The target is the ribosomal processing cysteine protease Prp from Eubacteriaceae, or possibly one domain of it.

Target sequence (residues cited without a prefix): MIQINVWEDEEQKIKKFLVKGHAGYGEEGWDIVCSAVSALTIATLNGLTEYVSIPLDIEIEDGYVYCAITTKMSKLQTIQSQAILQTMKLAFENIVDEYGEYVKMDKMKI

Starting antibody Fv (heavy chain H: and light chain L:, each numbered sequentially): VH: QVQLQESGAEVMKPGASVKISCKATGYTFTDYDLEWMKQRPGGGLEYIGEIDPEDGRTYYNEKFKGKATFTADTSSNTAYMQLSSLTSEDSAVYYCARNENGAEYWGQGTTLTVSS VL: DIELTQSPATLSVTPGDSVSLSCRASQSITKNLHWYQQKSHEPPRLLIKYATTLMSGIPSRFSGSGSGTDFTLSINSVETEDFGMYFCGQWTLDSVTFGGGTKLEIK

Backbone model:
Amino acid sequence: MIQINVWEDEEQKIKKFLVKGHAGYGEEGWDIVCSAVSALTIATLNGLTEYVSIPLDIEIEDGYVYCAITTKMSKLQTIQSQAILQTMKLAFENIVDEYGEYVKMDKMKI
Amino acid sequence: QVQLQESGAEVMKPGASVKISCKATGYTFTDYDLEWMKQRPGGGLEYIGEIDPEDGRTYYNEKFKGKATFTADTSSNTAYMQLSSLTSEDSAVYYCARNENGAEYWGQGTTLTVSS
Amino acid sequence: DIELTQSPATLSVTPGDSVSLSCRASQSITKNLHWYQQKSHEPPRLLIKYATTLMSGIPSRFSGSGSGTDFTLSINSVETEDFGMYFCGQWTLDSVTFGGGTKLEIK
Repeated sequence: MIQINVWEDEEQKIKKFLVKGHAGYGEEGWDIVCSAVSALTIATLNGLTEYVSIPLDIEIEDGYVYCAITTKMSKLQTIQSQAILQTMKLAFENIVDEYGEYVKMDKMKI
Repeated sequence: QVQLQESGAEVMKPGASVKISCKATGYTFTDYDLEWMKQRPGGGLEYIGEIDPEDGRTYYNEKFKGKATFTADTSSNTAYMQLSSLTSEDSAVYYCARNENGAEYWGQGTTLTVSS
Repeated sequence: DIELTQSPATLSVTPGDSVSLSCRASQSITKNLHWYQQKSHEPPRLLIKYATTLMSGIPSRFSGSGSGTDFTLSINSVETEDFGMYFCGQWTLDSVTFGGGTKLEIK
């Protein structure tokens, strides 16, 4: 089971997220769901660090990715980061809709 | 070409108020928060706070609540800081700066001297 | 408040020397640390953003390192135009604070 947590403020802006666990789908090729989640997670982190150019508070271990934005951002950086993060969230929702036996997502309030 | 042009030096008496201006050119004024800093003789920098020129939202460092008041005029691309009830402790150079990646763009500074 | 402590307070060197300036944060700020140079009667000039990223137009003899709580500004082969004040500053969440500065002066 992959668990995805997304933390939103009162304006529904994403401030941090957690992706943990394994899909447990078949021993060989089990990775279709894990690969999709991992690719979206990596793309999001790279978009924030390389395109928006902000540092992240990141913890990465086997089966565990945590990301938080602790930087005081400009208005432009805030718009850019939310576009990337909201795209990630929408993509995760689609994966949960199709693979709900293997992936779960919870929205949290800050 | 981003430029922040501050108003000229001020000499004030204790108890007075002063209004320092910061005119922005070379970028869209409402896209960035504008920050204010104080630098006393002897060199230390202090963050006073910031204003969002788009909607007028402000944040003040607790130390400066009641001392500083920020406004912005989007028709002239100018931010203002008013300092009230001046004392000798308010004698300093005051900077405006544009928020992004810390503060890359600074005004030239406004020297305030408060003396009797 | 996140406190930034710079050391040394004063550094006296001869042009051509290499130097390192220290900035320590009271808690982790990841890479949210910026370095400024300030010459007499001028506003601060951003040298390095996010601990390590050299700003455009800044000479390559300047470099930054560190993450978390311990940060270093290095100047390889100090030039006469490098003398002045150096500040670290940080912008995290609702906290914006500056170090007390290091004066780089000619020996």

All structures and binding outcomes here come from computation, and none has been measured.

Trial 1 makes four mutations in the starting sequence: H:Y32W, H:E100R, L:N32Q and L:Y50N. H:Tyr32 rests against Ser74, while H:Glu100 hydrogen-bonds to Ser74 and lies against Gln77. L:Asn32 hydrogen-bonds to Thr71, and L:Tyr50 covers Pro55 and Thr71. The set is predicted to be severely damaging and is dropped. The model cannot place the variant reliably, so there are no new contacts to interpret. Changing size or charge on both chains at once may disturb too much of the interface.

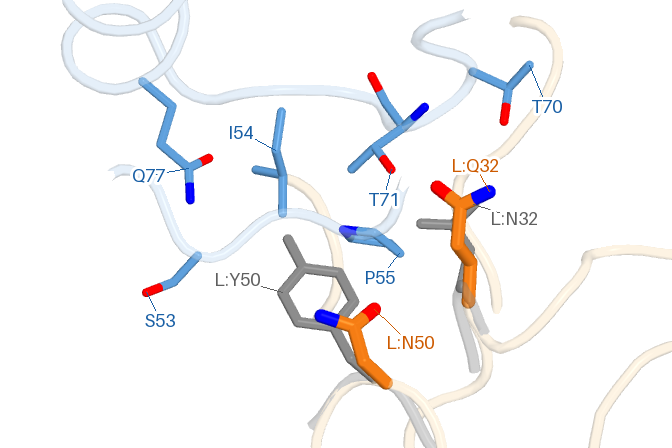
L:N32Q and L:Y50N near Pro55, Thr70 and Thr71, with the variant laid onto the earlier pose, old side chains in gray, new ones in orange and target residues in blue. Each close-up shows one of several predicted models, with close polar atoms joined by dashes; the discussion ignores those that don't recur across predictions.

Trial 2 pairs L:T30N with L:Y50F. L:Thr30 sits against Asp57, and L:Tyr50 against Pro55 and Thr71. Predicted affinity is lower, and the parent sequence stays. L:Asn30 hydrogen-bonds to Asp57, and L:Phe50 keeps the ring contacts. Elsewhere, however, the H:Arg57 salt bridge to Glu11 and the H:Glu100 hydrogen bond to Ser74 disappear, which may outweigh the local gain.

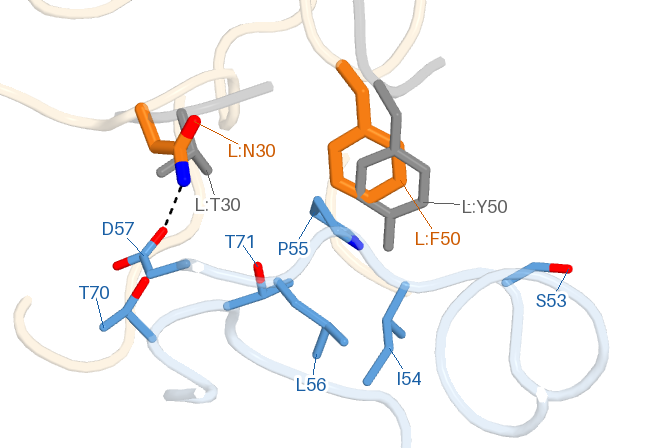
L:Y50F and L:T30N with Pro55, Asp57 and Thr71.

Trial 3 combines H:T30V and H:N99E. H:Thr30 bonds to Lys75 through its backbone, and H:Asn99 only grazes Lys72, Met73 and Ser74. The variant is inferior by the score and is set aside. H:Val30 keeps the backbone bond, and H:Glu99 forms a salt bridge with Lys72, but packing is lost between H:Asp52 and Lys75 and between L:Tyr50 and Thr71. The long glutamate may reach the lysine at some cost to the overall fit, though the valine could also be responsible.

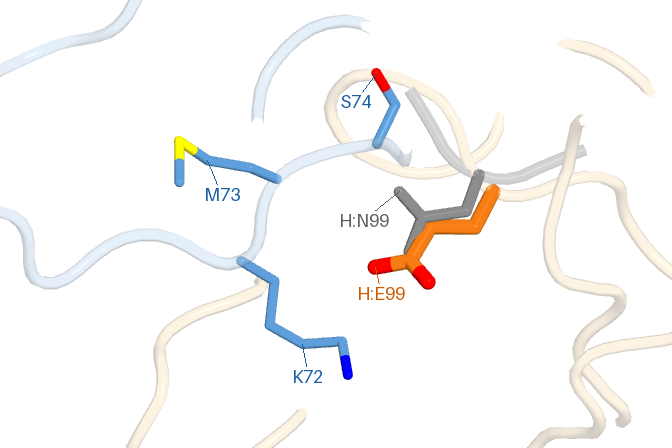
H:N99E beside Lys72, Met73 and Ser74.

Trial 4 tests L:L93D in CDR-L3, where the leucine lies against Thr70 and shares a backbone-to-backbone hydrogen bond with it. This mutation is predicted to be advantageous, and the variant becomes the parent sequence. L:Asp93 keeps the backbone bond without the packing, and L:Asn32 gains a hydrogen bond to Thr70. A small acidic side chain probably suits this polar spot, with Lys15 nearby, better than a hydrophobic one.

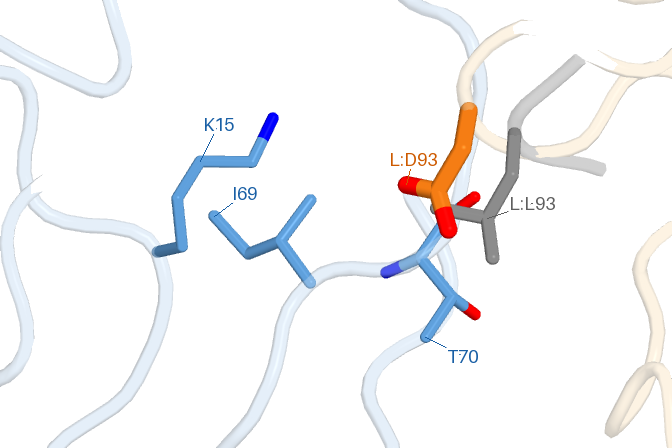
L:L93D with Lys15, Ile69 and Thr70.

Trial 5 introduces L:W91A. The tryptophan lies against Lys72, and their backbones are hydrogen-bonded. Predicted affinity is much lower, so the tryptophan stays. L:Ala91 retains both kinds of contact and H:Asn101 gains bonds to Thr71 and the Lys72 backbone, but H:Tyr32 and H:Glu100 lose Ser74. The large indole likely encloses the lysine's hydrocarbon stem and supports the neighboring loops in a way a methyl group cannot.

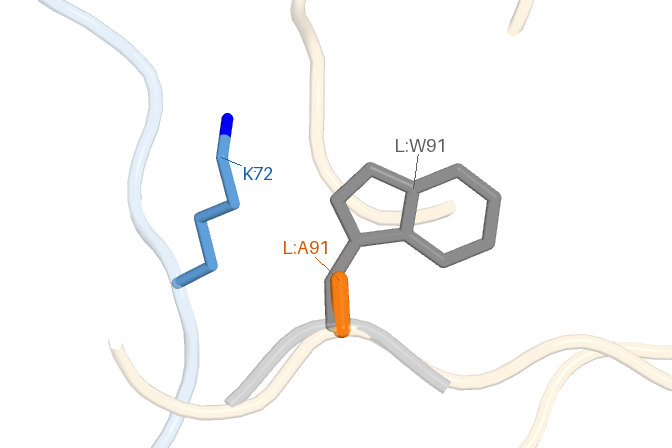
L:W91A next to Lys72.

Trial 6 brings together H:D33Y, H:N99D, H:A103G and L:Y50F. H:Asp33 lies against Lys75, H:Asn99 now bonds to the Met73 backbone, H:Ala103 has no steady target contact, and L:Tyr50 covers Pro55 and Thr71. The combination is superior by the score, and all four mutations are carried forward. H:Tyr33 rests on Lys75, L:Phe50 keeps the ring contacts, and H:Gly103 stays clear of the target. H:Asp99 and the unchanged H:Glu35 form salt bridges with Lys72, while H:Tyr32 and H:Glu100 lose their hold on Ser74. A more acidic pocket around Lys72 is a plausible source of the gain, but this trial cannot credit any single mutation.

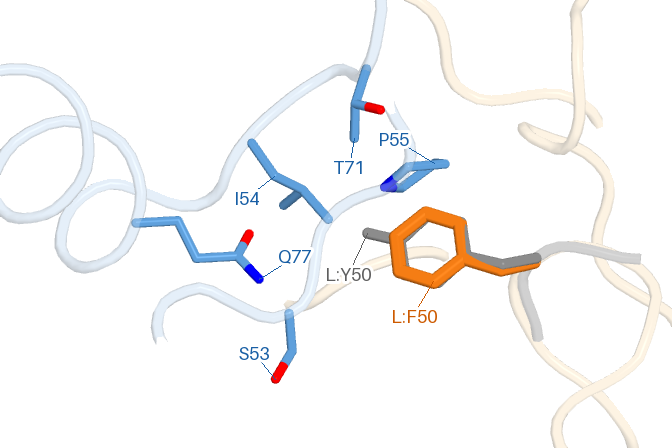
L:Y50F with Pro55, Thr71 and Gln77.

Trial 7 applies L:T30N alone. In the current parent sequence, the threonine only brushes Asp57 and Thr70. The mutation is predicted to be tolerated, with no clear gain, and is not adopted. L:Asn30 hydrogen-bonds to Asp57 and the Leu56 backbone. Such bonds at the rim of an interface may do little more than replace bonds to water.

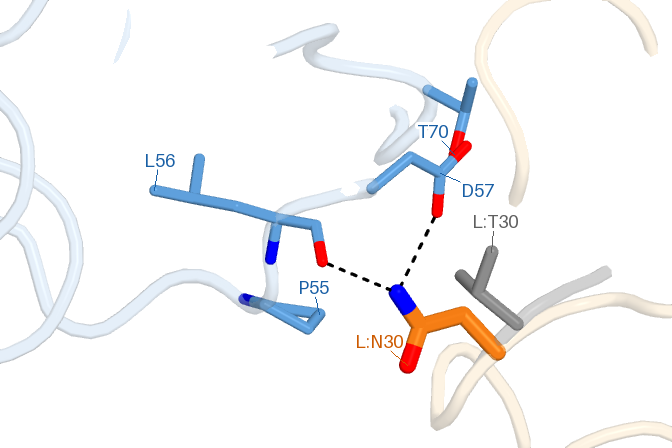
L:T30N beside Leu56, Asp57 and Thr70.

Trial 8 makes the reversion L:F50Y, at the ring that covers Pro55 and Thr71. It is predicted to be harmful, so phenylalanine remains. L:Tyr50 holds Pro55 but loses Thr71, suggesting that the hydroxyl shifts the ring. The preference for phenylalanine may depend on the surrounding sequence, since the same residue was part of the inferior pair in trial 2.

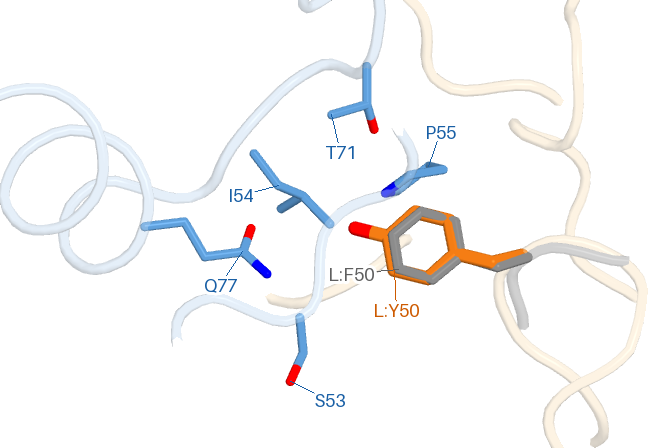
L:F50Y with Pro55, Thr71 and Gln77.

Trial 9 tests L:D93P. In this parent sequence, the aspartate forms a salt bridge with Lys15, as well as touching Thr70 and bonding to its backbone. Predicted affinity drops, and the mutation is discarded. L:Pro93 sits against Thr70 and Thr71, and L:Thr30 and L:Asn32 pick up bonds to Thr70, but the salt bridge and the backbone pairing are gone. Proline has neither a charge nor a backbone NH, which probably explains the cost.

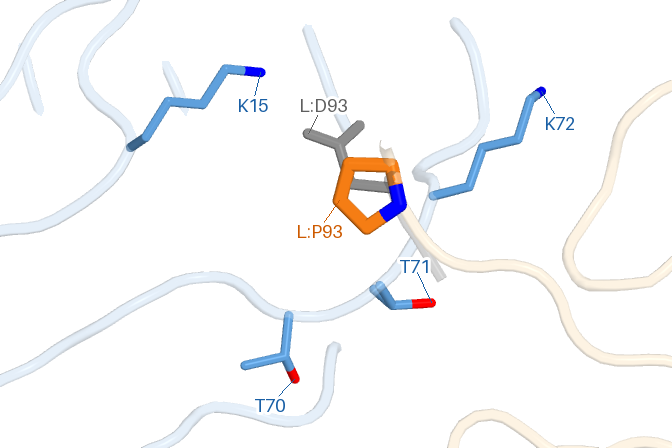
L:D93P with Lys15, Thr70 and Thr71.

Trial 10 combines L:F50L and L:D93S. The phenylalanine covers Pro55 and Thr71, and the aspartate engages Lys15 and Thr70. By the score, this pair is inferior, and the parent sequence stands. L:Leu50 reaches only Pro55, while L:Ser93 keeps the Thr70 contacts but has no salt bridge to Lys15. Either the smaller hydrophobic surface or the missing charge could account for the decline.

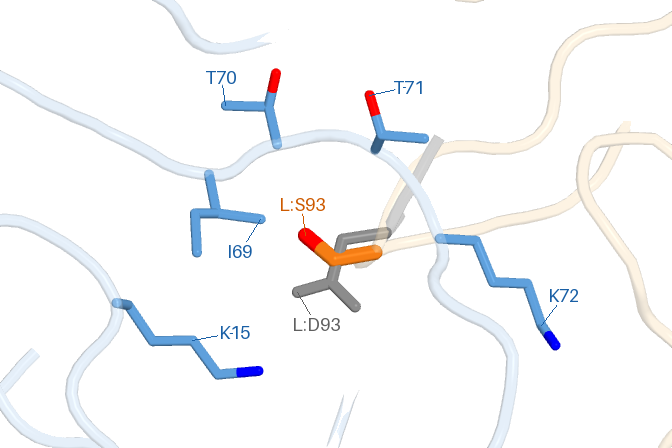
L:D93S with Lys15, Ile69 and Thr70.

Trial 11 makes H:Y33N, replacing the ring that rests on Lys75. The change is predicted to be harmless but no improvement, and tyrosine is retained. H:Asn33 hardly reaches Lys75. The ring therefore seems to contribute little, perhaps because H:Asp52 and H:Glu54 already hold that lysine through salt bridges.

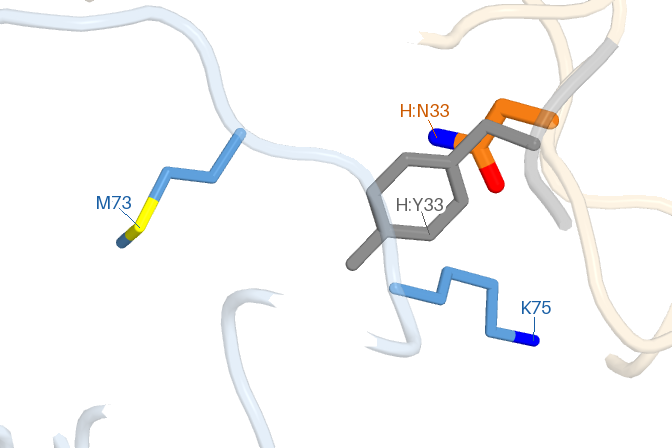
H:Y33N near Met73 and Lys75.

Trial 12 pairs H:L34M in CDR-H1 with H:D55N in CDR-H2. Neither original residue has a lasting contact with the target. Predicted affinity is essentially unchanged, and neither mutation is kept. The new residues also stay clear of the target, which fits a neutral result for modest substitutions outside the contact surface.

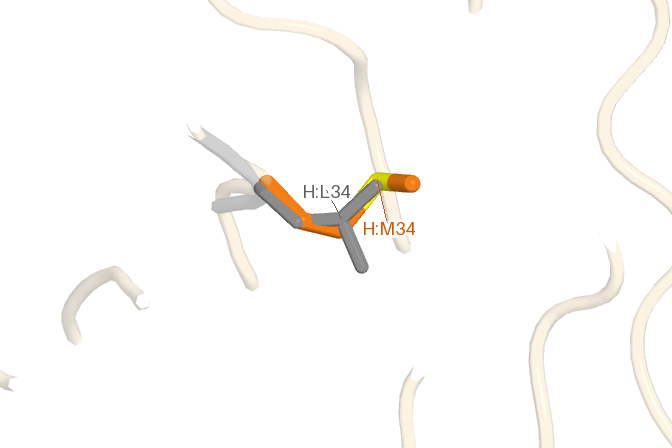
H:L34M, with no target residue close enough to be drawn.

Trial 13 combines H:E104D with L:T30N. H:Glu104 in CDR-H3 makes no steady target contact, and L:Thr30 skims Asp57 and Thr70. The pair is predicted to be helpful and enters the parent sequence. L:Asn30 again bonds to Asp57 and the Leu56 backbone, H:Asp104 stays off the target, and H:Arg57 comes close to the like-charged Lys13. Since L:T30N alone was neutral on the same parent sequence, H:E104D appears to matter, by itself or in combination. The contacts do not show why, though an effect on the shape of CDR-H3 is possible.

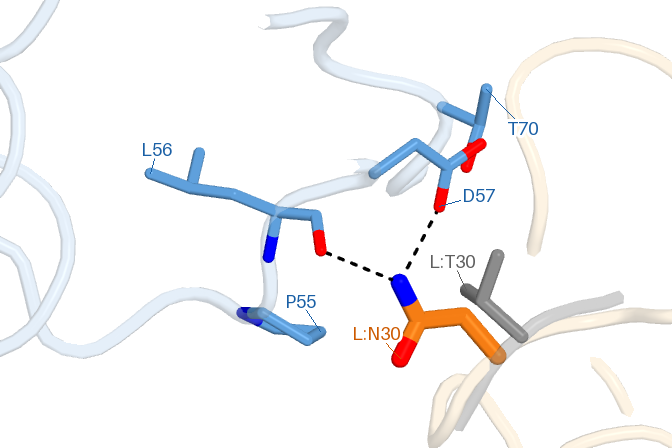
L:T30N with Pro55, Leu56 and Asp57.

Trial 14 introduces H:T30R, where the threonine's backbone hydrogen-bonds to Lys75. The variant scores about level with the parent sequence, which is retained. H:Arg30 makes the same bond. A main-chain contact can survive very different side chains, which likely explains the tolerance.

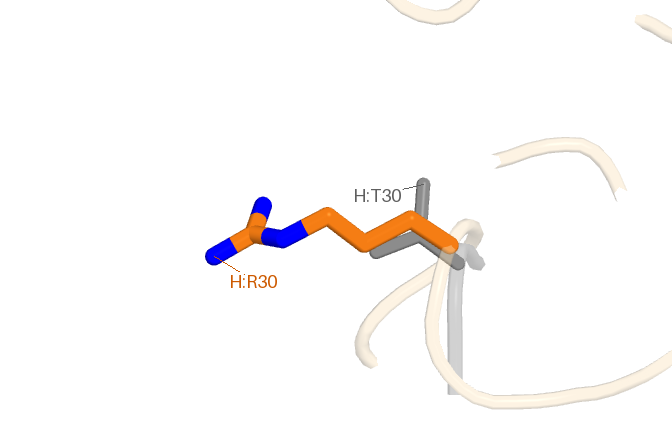
H:T30R, with no target residue near enough to be drawn.

Trial 15 makes H:E35Y, L:K31I, L:N32S and L:T92W. H:Glu35 forms a salt bridge with Lys72, and L:Asn32 bonds to and rests on Thr71. L:Lys31 only grazes Pro55, as L:Thr92 does Thr70 through Lys72. Together the mutations are predicted to be damaging, and none is kept. L:Ile31 now lies against Pro55, L:Ser32 bonds to Thr71 and the Thr70 backbone, and L:Trp92 covers Thr70 and pairs with the Lys72 backbone. However, H:Tyr35 scarcely reaches Lys72, and H:Asp99 leaves that lysine for Ser74 and Lys75. The bonds from L:Asn30 to Asp57 and from L:Asp93 to Thr70 also vanish. The added contacts probably cannot make up for a weakened acidic pocket.

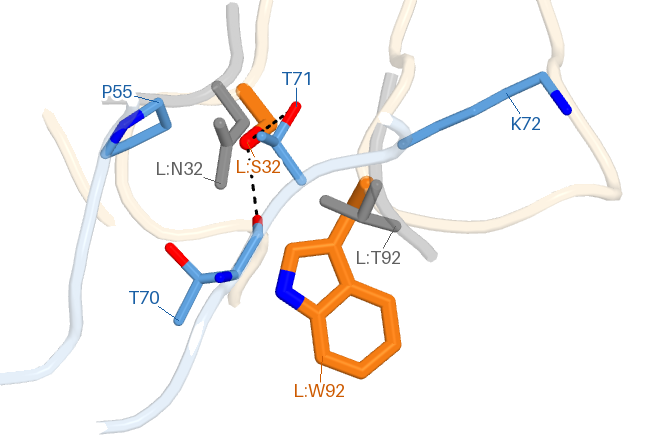
L:N32S and L:T92W with Thr70, Thr71 and Lys72.

Trial 16 pairs H:T30V with L:N32K. H:Thr30 has its backbone bond to Lys75, and L:Asn32 its hydrogen bond and packing with Thr71. Predicted affinity is lower, so the parent sequence is unchanged. H:Val30 preserves the backbone bond, and H:Tyr47 gains contact with Lys72. L:Lys32 still touches Thr71 but hydrogen-bonds to Thr70 instead. A long, positive side chain may suit this lysine-rich surface poorly, although the valine, also present in trial 3, cannot be cleared.

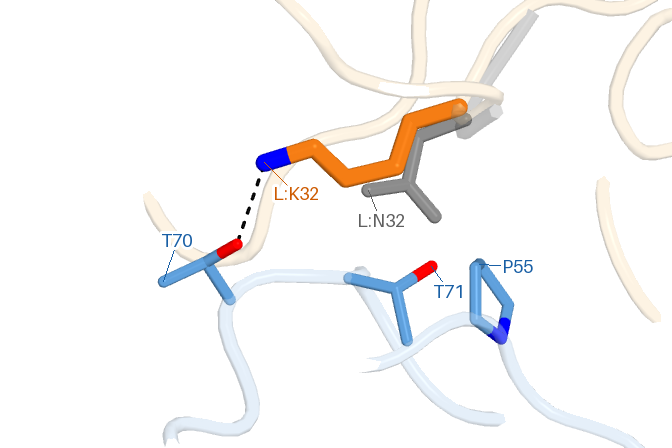
L:N32K with Pro55, Thr70 and Thr71.

Trial 17 tests H:G102D, at a CDR-H3 glycine with no steady target contact. The mutation is predicted to be very harmful and is rejected. H:Asp102 does not engage the target either, yet H:Asp99 loses its salt bridge with Lys72. Glycine may permit a tight fit or a backbone turn that positions H:Asp99, and an added carboxylate could also repel the nearby acids.

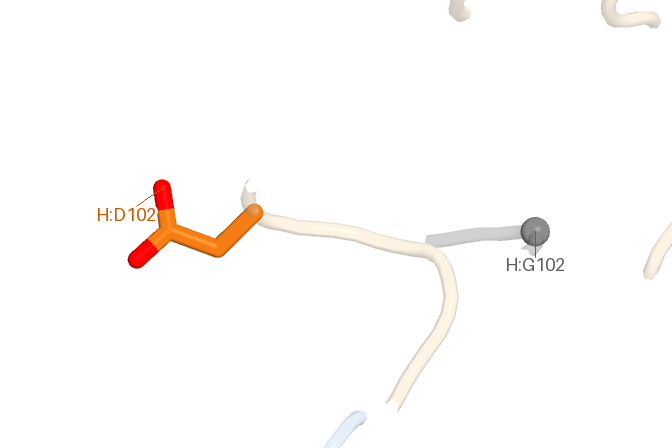
H:G102D, with the old binder laid onto the new pose and no target residue close enough to be drawn.

Trial 18 combines H:E100Y and L:N32T. H:Glu100 now only brushes Ser74 and Gln77, while L:Asn32 bonds to and rests on Thr71. The variant is far inferior by the score and is dropped. H:Tyr100 lies against Ser74 and Gln77, H:Tyr32 reaches Leu76, and H:Arg57 moves away from Lys13. L:Thr32 touches Thr71 without the hydrogen bond, L:Phe50 loses Thr71, and L:Val96 loses Lys72. The bulky ring may tilt the Fv away from its central contacts, or the shorter threonine may loosen them.

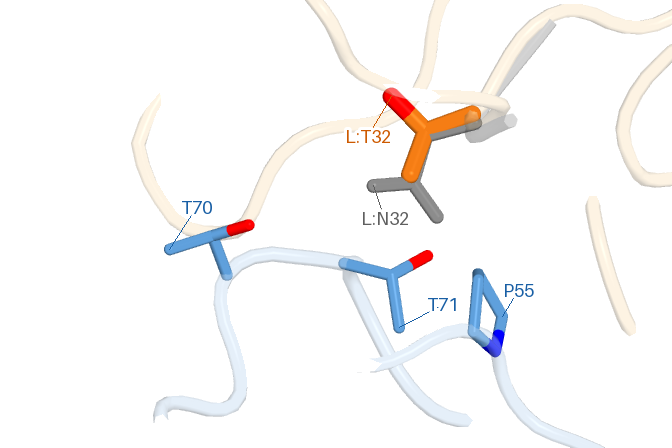
L:N32T with Pro55, Thr70 and Thr71.

The best design overall comes from trial 13, and its predicted affinity is far higher than that of the starting sequence, with a confidently modelled interface. It carries H:D33Y, H:N99D, H:A103G, H:E104D, L:T30N, L:Y50F and L:L93D.

Final sequence: VH: QVQLQESGAEVMKPGASVKISCKATGYTFTDYYLEWMKQRPGGGLEYIGEIDPEDGRTYYNEKFKGKATFTADTSSNTAYMQLSSLTSEDSAVYYCARDENGGDYWGQGTTLTVSS VL: DIELTQSPATLSVTPGDSVSLSCRASQSINKNLHWYQQKSHEPPRLLIKFATTLMSGIPSRFSGSGSGTDFTLSINSVETEDFGMYFCGQWTDDSVTFGGGTKLEIK

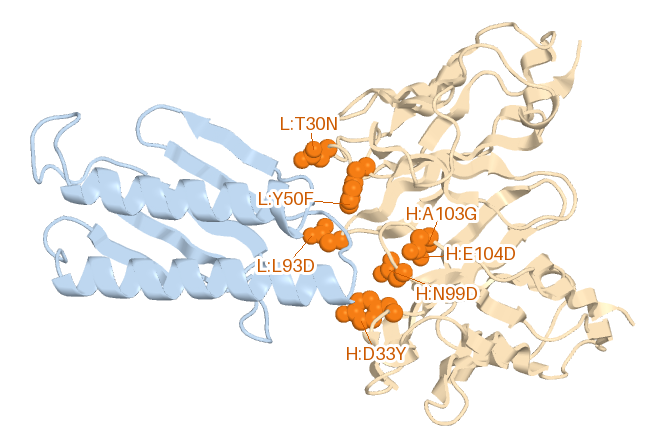
The whole final complex, with the target in pale blue, the binder in pale orange and side chains that differ from the start as orange spheres.

Against this target, the predictions favor a binder that grips the stretch from Thr70 to Lys75 and surrounds its lysines with acids. Lys72 is central, taking salt bridges from H:Glu35, H:Glu50 and H:Asp99 and packing from L:Trp91 and L:Val96. Lys75 pairs with H:Asp52 and H:Glu54, while H:Asn101 bonds to Gln77 and H:Arg57 pairs with Glu11. Most of these were never mutated alone, so their importance is inferred from the modelled structure.

On the light chain, the predictions favor a large ring at L:91, phenylalanine at L:50 to span Pro55 and Thr71, and aspartate at L:93, which keeps the backbone bond to Thr70 and in some models reaches Lys15. Asparagine is the safest choice at L:32, although its replacements always came with other mutations. In CDR-H3, glycine is preferred at H:102, and aspartate at H:104 is favored alongside L:Asn30. There is more latitude at H:30, which accepts arginine, and at H:33, H:34 and H:55.

The changes to avoid are shrinking L:Trp91, putting proline at L:93, crowding H:102 and, less certainly, placing large residues at H:100. Extra contacts at the rim are not expected to pay if they come at the expense of the pocket around Lys72.